# A nanobody against an ArsR family regulator

A glutamate stands among the leucines and methionines of a helical surface on the target, an ArsR family transcriptional regulator from the Terrabacteria group. Further along the chain, aspartates and arginines add more charge to the same site.

Target sequence: MDTTTFSALAEPNRLQIVELLMGGPLSVGDIAEQLSLKQPQASKHLRVLLEAGLVEVQAEANRRHYGLRMEPLREMDEWLDSYRRIWNERYDNLDRYLAFLQSDPKDNH

Starting nanobody: QLQLVESGGGLVQAGGSMRLSCAASWNIGLYTMGWHRQAPGKQRELVAKIDDDDTDYADSVKGRFTISRDNTKNTVYLQMNSLKVEDTAVYYCAASFYLFLSEYWGQGTQVTVSS

Predicted starting complex, target first:
Amino acid sequence: MDTTTFSALAEPNRLQIVELLMGGPLSVGDIAEQLSLKQPQASKHLRVLLEAGLVEVQAEANRRHYGLRMEPLREMDEWLDSYRRIWNERYDNLDRYLAFLQSDPKDNH
Amino acid sequence: QLQLVESGGGLVQAGGSMRLSCAASWNIGLYTMGWHRQAPGKQRELVAKIDDDDTDYADSVKGRFTISRDNTKNTVYLQMNSLKVEDTAVYYCAASFYLFLSEYWGQGTQVTVSS
């Protein structure tokens, strides 16, 4: 798991940019307008996201559009999901053990 | 810009079946999808949710309702069988991803079960 992805997402504006780009590619101007950011702020955040591999530049007519790359998000989700599965297995094992103790034959006596 | 649109609701007799659809305007592959309902005068309640292939249901609908998803169409379904008058409600599709604070909701579709 690459900590660069987590570092790039550890900022509220960059999280909002990533969420906004789920709906498709946008220009820096569009992102700035929709998130009420100044364009230099949006450009700085997009540079961080670009360097982290979370976005890619797409040329369109006379301006750049930034599109979301899903691979890093998918890898992060799979990594977190592996921990959730391990935790659920441990909880289920304990639950089964506790249920077994509660059904101890002594309860029938 | 991110939209969920429900369809498939309507009037059905008790004991009948109905399938709801929820079309998303974006790639929902990473999202937890759910169906909620709100009957008149009651609080909105979770009916079913799906995260990848993991499903979870409210006790009141277990064995009667099935949630499913088709990520190639960005669509989520709720198959409702053995409908009861108590299932009458507005049904809402919802989407969330633990990374984001935002939750997305459809406008709702009315399901009315008559006896």

Numbering is sequential along each chain and follows no antibody scheme. Every statement about binding rests on a prediction, with structures and outcomes computed rather than measured. Each trial alters the incumbent, the best design so far.

1. Y104H changes a CDR3 tyrosine that hydrogen-bonds to the target's glutamate, E19. Predicted affinity increases, and the variant becomes the incumbent. Histidine keeps the bond and also lies against E19, while a shifted pose brings binder L2 and Y31 into contact with the same glutamate. The smaller ring may let these residues gather more closely around it.

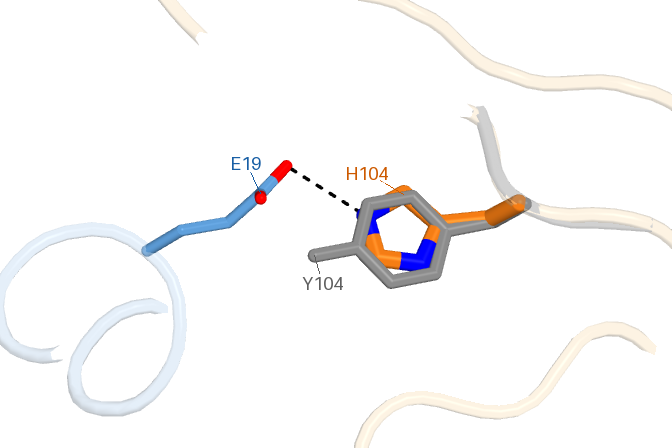
Y104H beside target E19, with the old binder laid onto the new pose, the old side chain gray, the new one orange and the target blue. In every panel, a dashed line is a polar contact in that particular model; a bond that most other predictions lack is treated as absent in the text.

2. F100L replaces a CDR3 ring that rests on target L15, V18, E19 and M22. The calculation favors the substitution, which is carried forward. Leucine touches only V18 and E19, but the binder moves so that its F97 meets target M22 and its N27 forms a backbone hydrogen bond with that residue. A less bulky nonpolar group probably helps the neighboring residues settle.

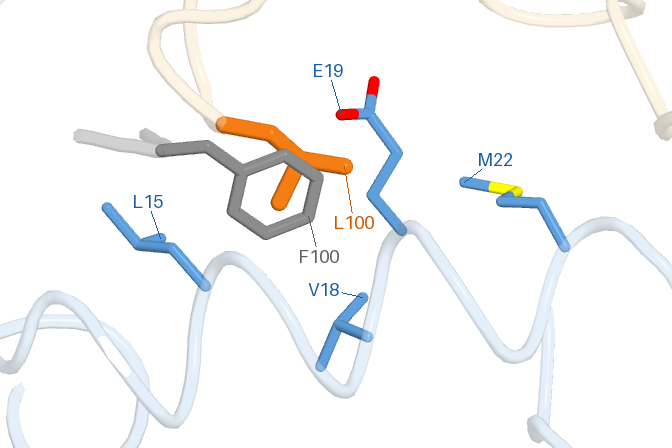
F100L with target L15, V18, E19 and M22.

3. Y98L and L99V alter adjacent CDR3 residues. The tyrosine hydrogen-bonds to target D77 and touches L80, while the leucine contacts M76, D77 and L80. Predicted affinity increases, and both substitutions join the incumbent. In the adjusted pose, L98 covers target L80, V99 meets M76 and D77, and binder L100 reaches target L9. Better fit may outweigh the lost hydrogen bonds, although this trial alone cannot divide the credit.

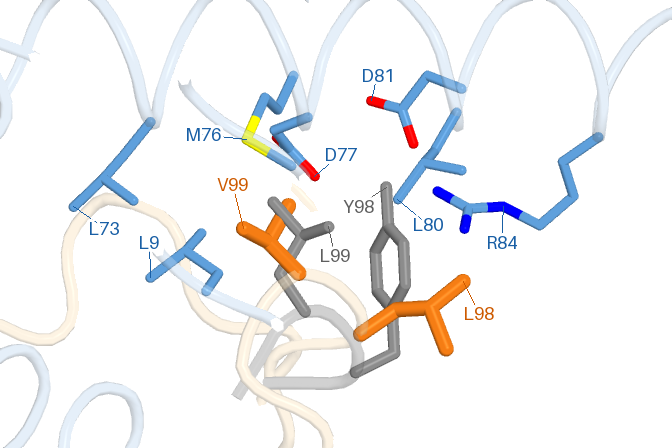
Y98L and L99V near target M76, D77 and L80.

4. V99L restores leucine where valine contacts target M76 and D77. The variant is strongly disfavored by the calculation, so valine stays. Leucine lies on target L80 instead, the pose shifts, and binder N27 loses its backbone bond. With L98 held constant, the comparison suggests that one extra carbon at position 99 is enough to displace the loop.

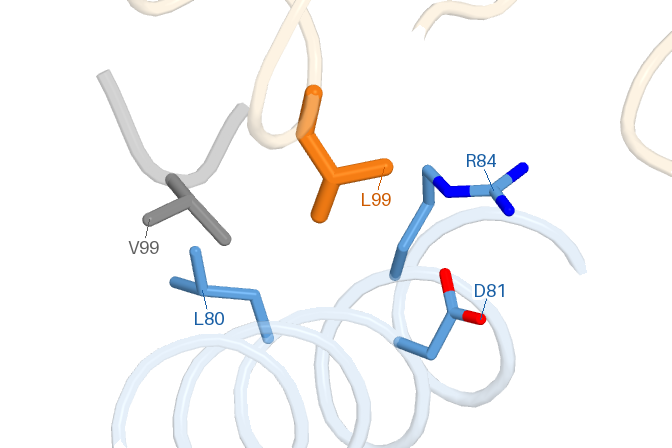
V99L with target L80, D81 and R84, the old binder superimposed on the new pose.

5. L30V shortens a CDR1 residue touching target M70, L73 and R74, and F97I replaces a CDR3 ring spanning target M22 and D77. Predicted affinity decreases sharply, and neither is kept. V30 contacts M22 and M70 in a changed pose, while I97 only grazes E19 and D77. Both may lack the necessary reach, but their effects are not separated here.

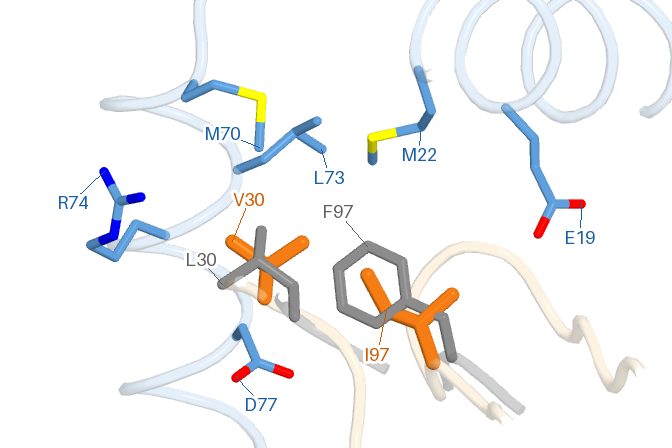
L30V and F97I among target E19, M22, M70, L73, R74 and D77.

6. H104Y returns tyrosine to the position where histidine bonds to and rests against target E19. The calculation strongly disfavors it, and histidine remains. Tyrosine makes both kinds of contact, yet binder Y31 loses its hydrogen bond to E19 and binder N27 loses its bond to target M22. The cost of the larger ring seems to fall on other residues, consistent with trial 1.

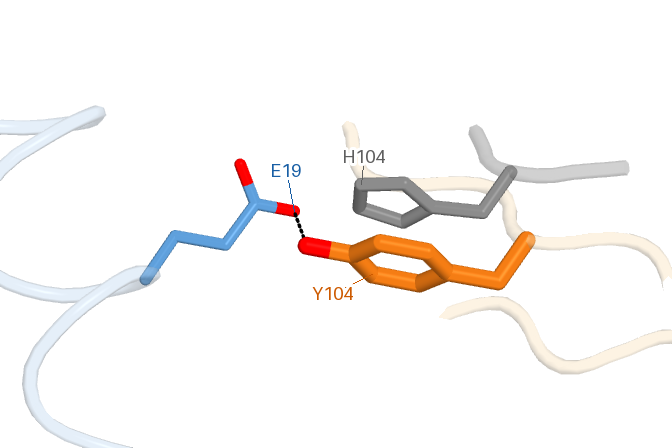
H104Y next to target E19.

7. L30Y puts an aromatic ring in place of the leucine lying on target M70, L73 and R74. A large decrease in predicted affinity leaves the incumbent unchanged. Tyrosine retains M70 and R74 but misses L73, and binder L100 parts from target L9. The patch appears to suit the branched shape of leucine better than a long, flat ring.

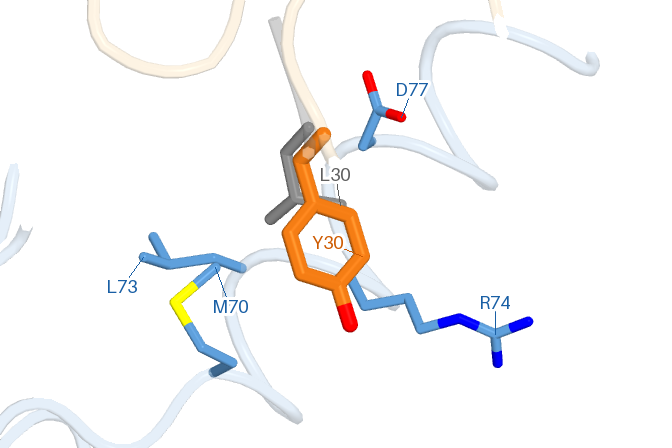
L30Y with target M70, L73, R74 and D77.

8. D51Y is paired with V99L. Binder D51, in CDR2, forms a salt bridge with target R84 but sits near the like charge of D81, while V99 touches target M76 and D77. The pair is heavily disfavored by the calculation and is dropped. Y51 hydrogen-bonds to D77 instead, and L99 again moves to target L80. Because V99L alone already carries a large penalty, the effect of D51Y remains unclear.

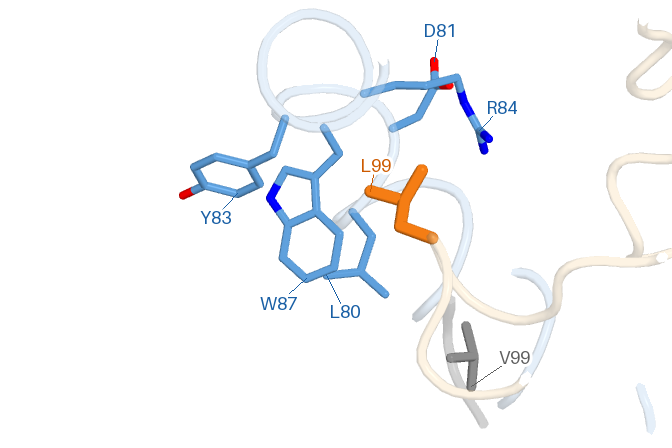
V99L near target L80, D81, Y83, R84 and W87, the old binder overlaid on the new pose.

9. Y31R replaces a CDR1 tyrosine that hydrogen-bonds to target E19 and lies against both E19 and M22. Predicted affinity decreases greatly, so tyrosine is retained. The variant cannot be placed reliably, which leaves its contacts unknown. Arginine could complement the glutamate's charge in principle, but probably cannot reproduce the ring's packing.

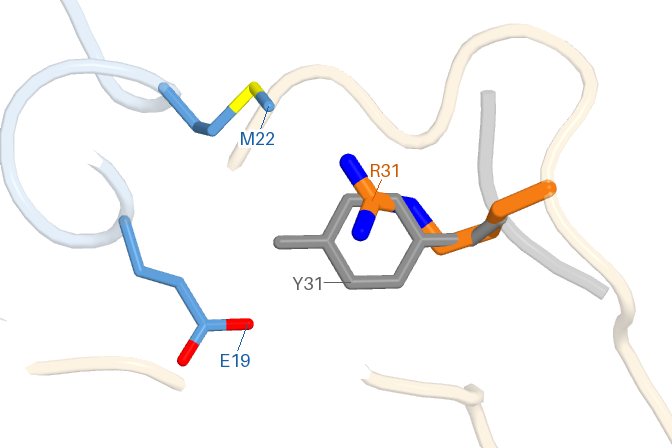
Y31R with target E19 and M22, the variant laid onto the earlier design's pose.

10. W26R exchanges the CDR1 tryptophan resting on target M22 for a charged side chain. This substitution is strongly disfavored by the calculation and set aside. No dependable pose emerges. A plausible reason is that methionine pairs well with a broad aromatic face, whereas arginine is costly to remove from water.

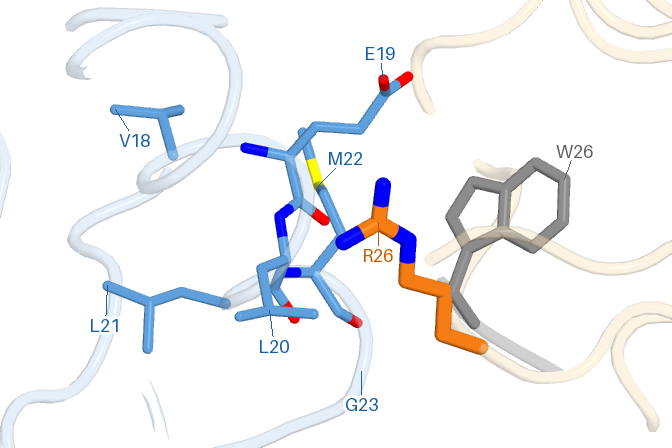
W26R beside target V18 through G23, the variant placed in the earlier design's pose.

11. S102R and H104Y change two CDR3 residues that each hydrogen-bond to target E19. Together they decrease predicted affinity steeply, and the incumbent stands. R102 forms a salt bridge with E19 and Y104 keeps a hydrogen bond, but the pose shifts and binder Y31 and N27 lose theirs. The salt bridge evidently does not rescue H104Y, though arginine's own effect is not isolated.

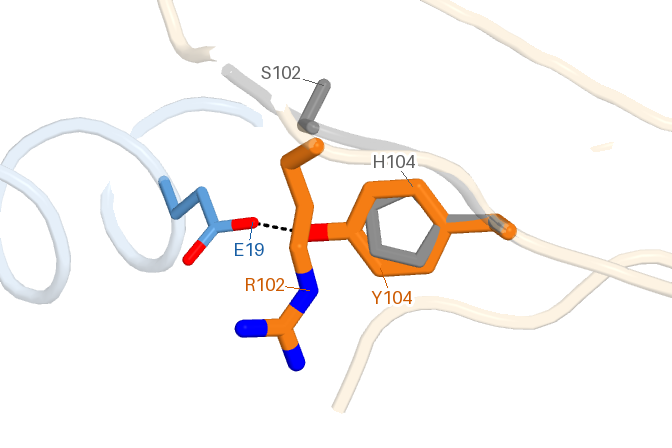
S102R and H104Y around target E19, the old binder superimposed on the new pose.

12. F97H places a smaller, polar ring where phenylalanine contacts target M22 and D77. The calculation disfavors it by a wide margin, and F97 stays. Histidine only brushes D77, while binder L98 and V99 lose contact with target L80 and D77, respectively. A large nonpolar ring may brace this stretch of CDR3, which would also fit the sparse contacts of isoleucine in trial 5.

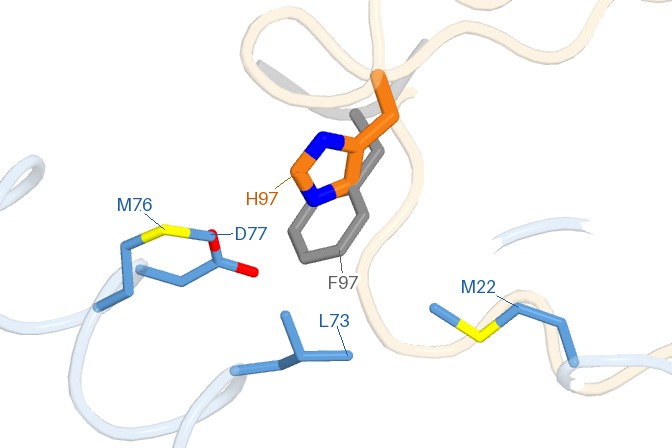
F97H with target M22, L73, M76 and D77.

13. L30E introduces a carboxylate where leucine meets target M70, L73 and R74. Predicted affinity decreases markedly, and the variant is discarded. Its pose is too uncertain to interpret. Despite the nearby arginine, burying a charge against methionine and leucine is likely to be expensive.

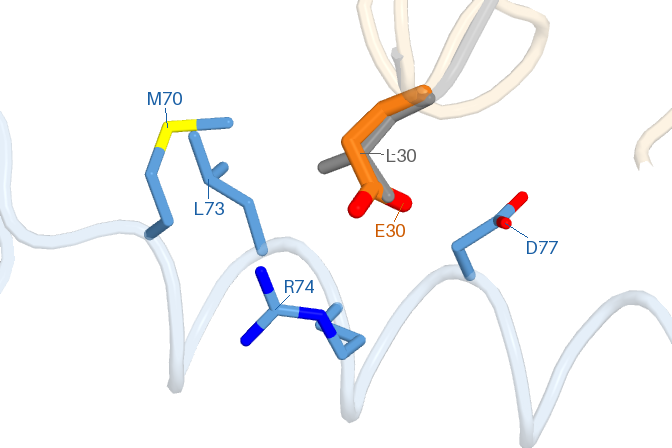
L30E near target M70, L73, R74 and D77, the variant overlaid on the earlier design's pose.

14. N27W enlarges the CDR1 residue whose backbone hydrogen-bonds to that of target M22. The calculation disfavors the change, though less severely than the preceding one, and asparagine is kept. Tryptophan touches target M70, but the backbone bond is gone. A bulky side chain may pull the main chain out of bonding position.

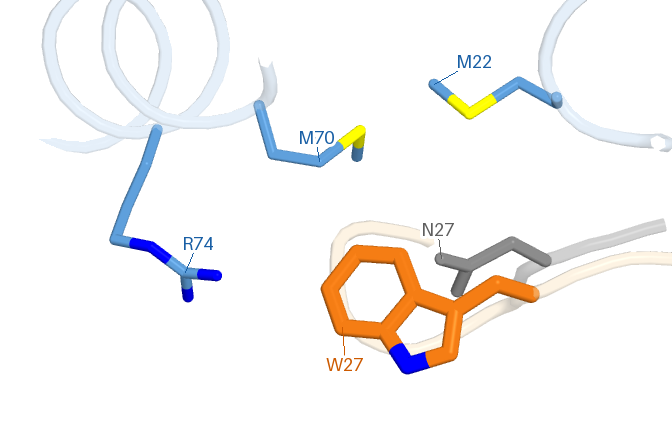
N27W with target M22, M70 and R74.

15. L100N swaps leucine for a polar residue of similar size, at a position now touching target L9, L15, V18 and E19. The result is a large decrease in predicted affinity, and leucine remains. The model offers no trustworthy placement. Taken with trial 2, this suggests that the mostly nonpolar patch needs hydrophobic character as well as moderate size.

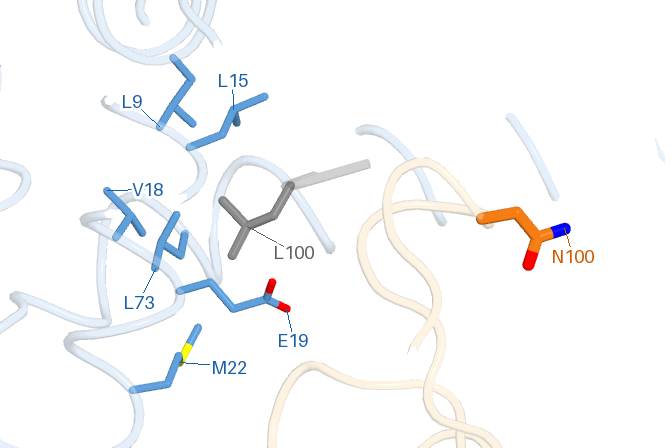
L100N among target L9, L15, V18 and E19, the variant laid onto the earlier design's pose.

16. V99H sets an imidazole ring where valine touches target M76 and D77. It is strongly disfavored by the calculation and is not adopted. Histidine contacts target L80 and hydrogen-bonds to R84, but in the shifted pose binder L98 leaves L80 and N27 loses its backbone bond. Like leucine, it seems too large for the space that valine occupies.

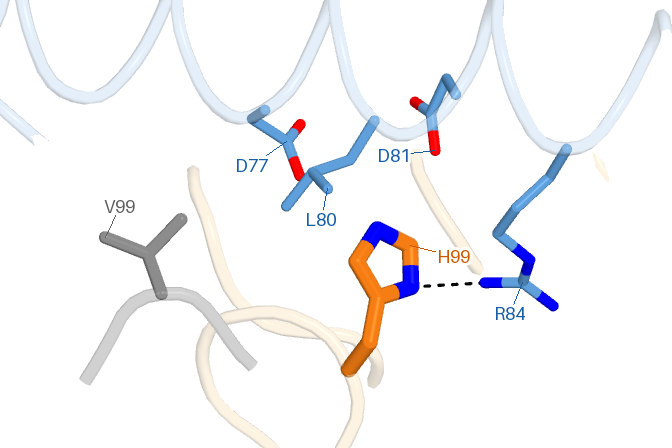
V99H with target D77, L80, D81 and R84, the old binder overlaid on the new pose.

The best design in the series is that of trial 3, carrying Y98L, L99V, F100L and Y104H. Its predicted affinity is far above that of the start, and its interface is modelled with moderate confidence.

Final sequence: QLQLVESGGGLVQAGGSMRLSCAASWNIGLYTMGWHRQAPGKQRELVAKIDDDDTDYADSVKGRFTISRDNTKNTVYLQMNSLKVEDTAVYYCAASFLVLLSEHWGQGTQVTVSS

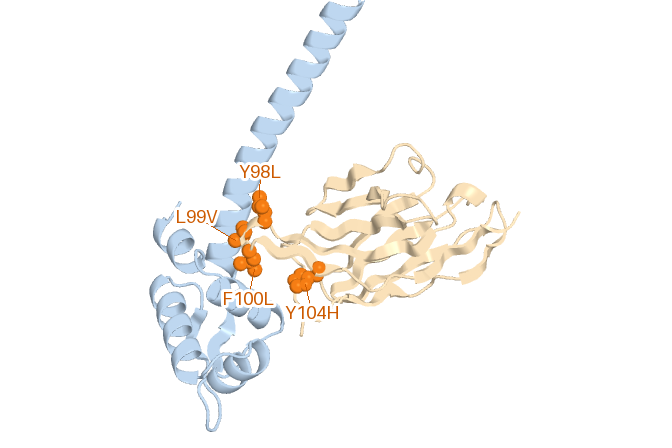
The whole final complex, with the target pale blue, the binder pale orange and side chains that differ from the start as orange spheres.

The predictions favor a binder that surrounds target E19 with hydrogen bonds from Y31, S102 and H104, with histidine preferred to tyrosine at 104. They also favor aromatic rings at binder positions 26, 31 and 97 around target M22, together with the backbone bond from N27.

Elsewhere, the calculation prefers aliphatic side chains of closely matched size: leucine at 30 against target M70, L73 and R74, valine at 99 against M76 and D77, and leucine at 100 against L9, L15 and V18. Binder L98 covers target L80 and binder D51 pairs with target R84, although neither is tested alone. The changes to avoid, by these predictions, are charge at 26, 30 or 31, polar residues at 97 or 100, and extra bulk at 27, 30, 99, 100 or 104, even when the larger residue makes a new contact.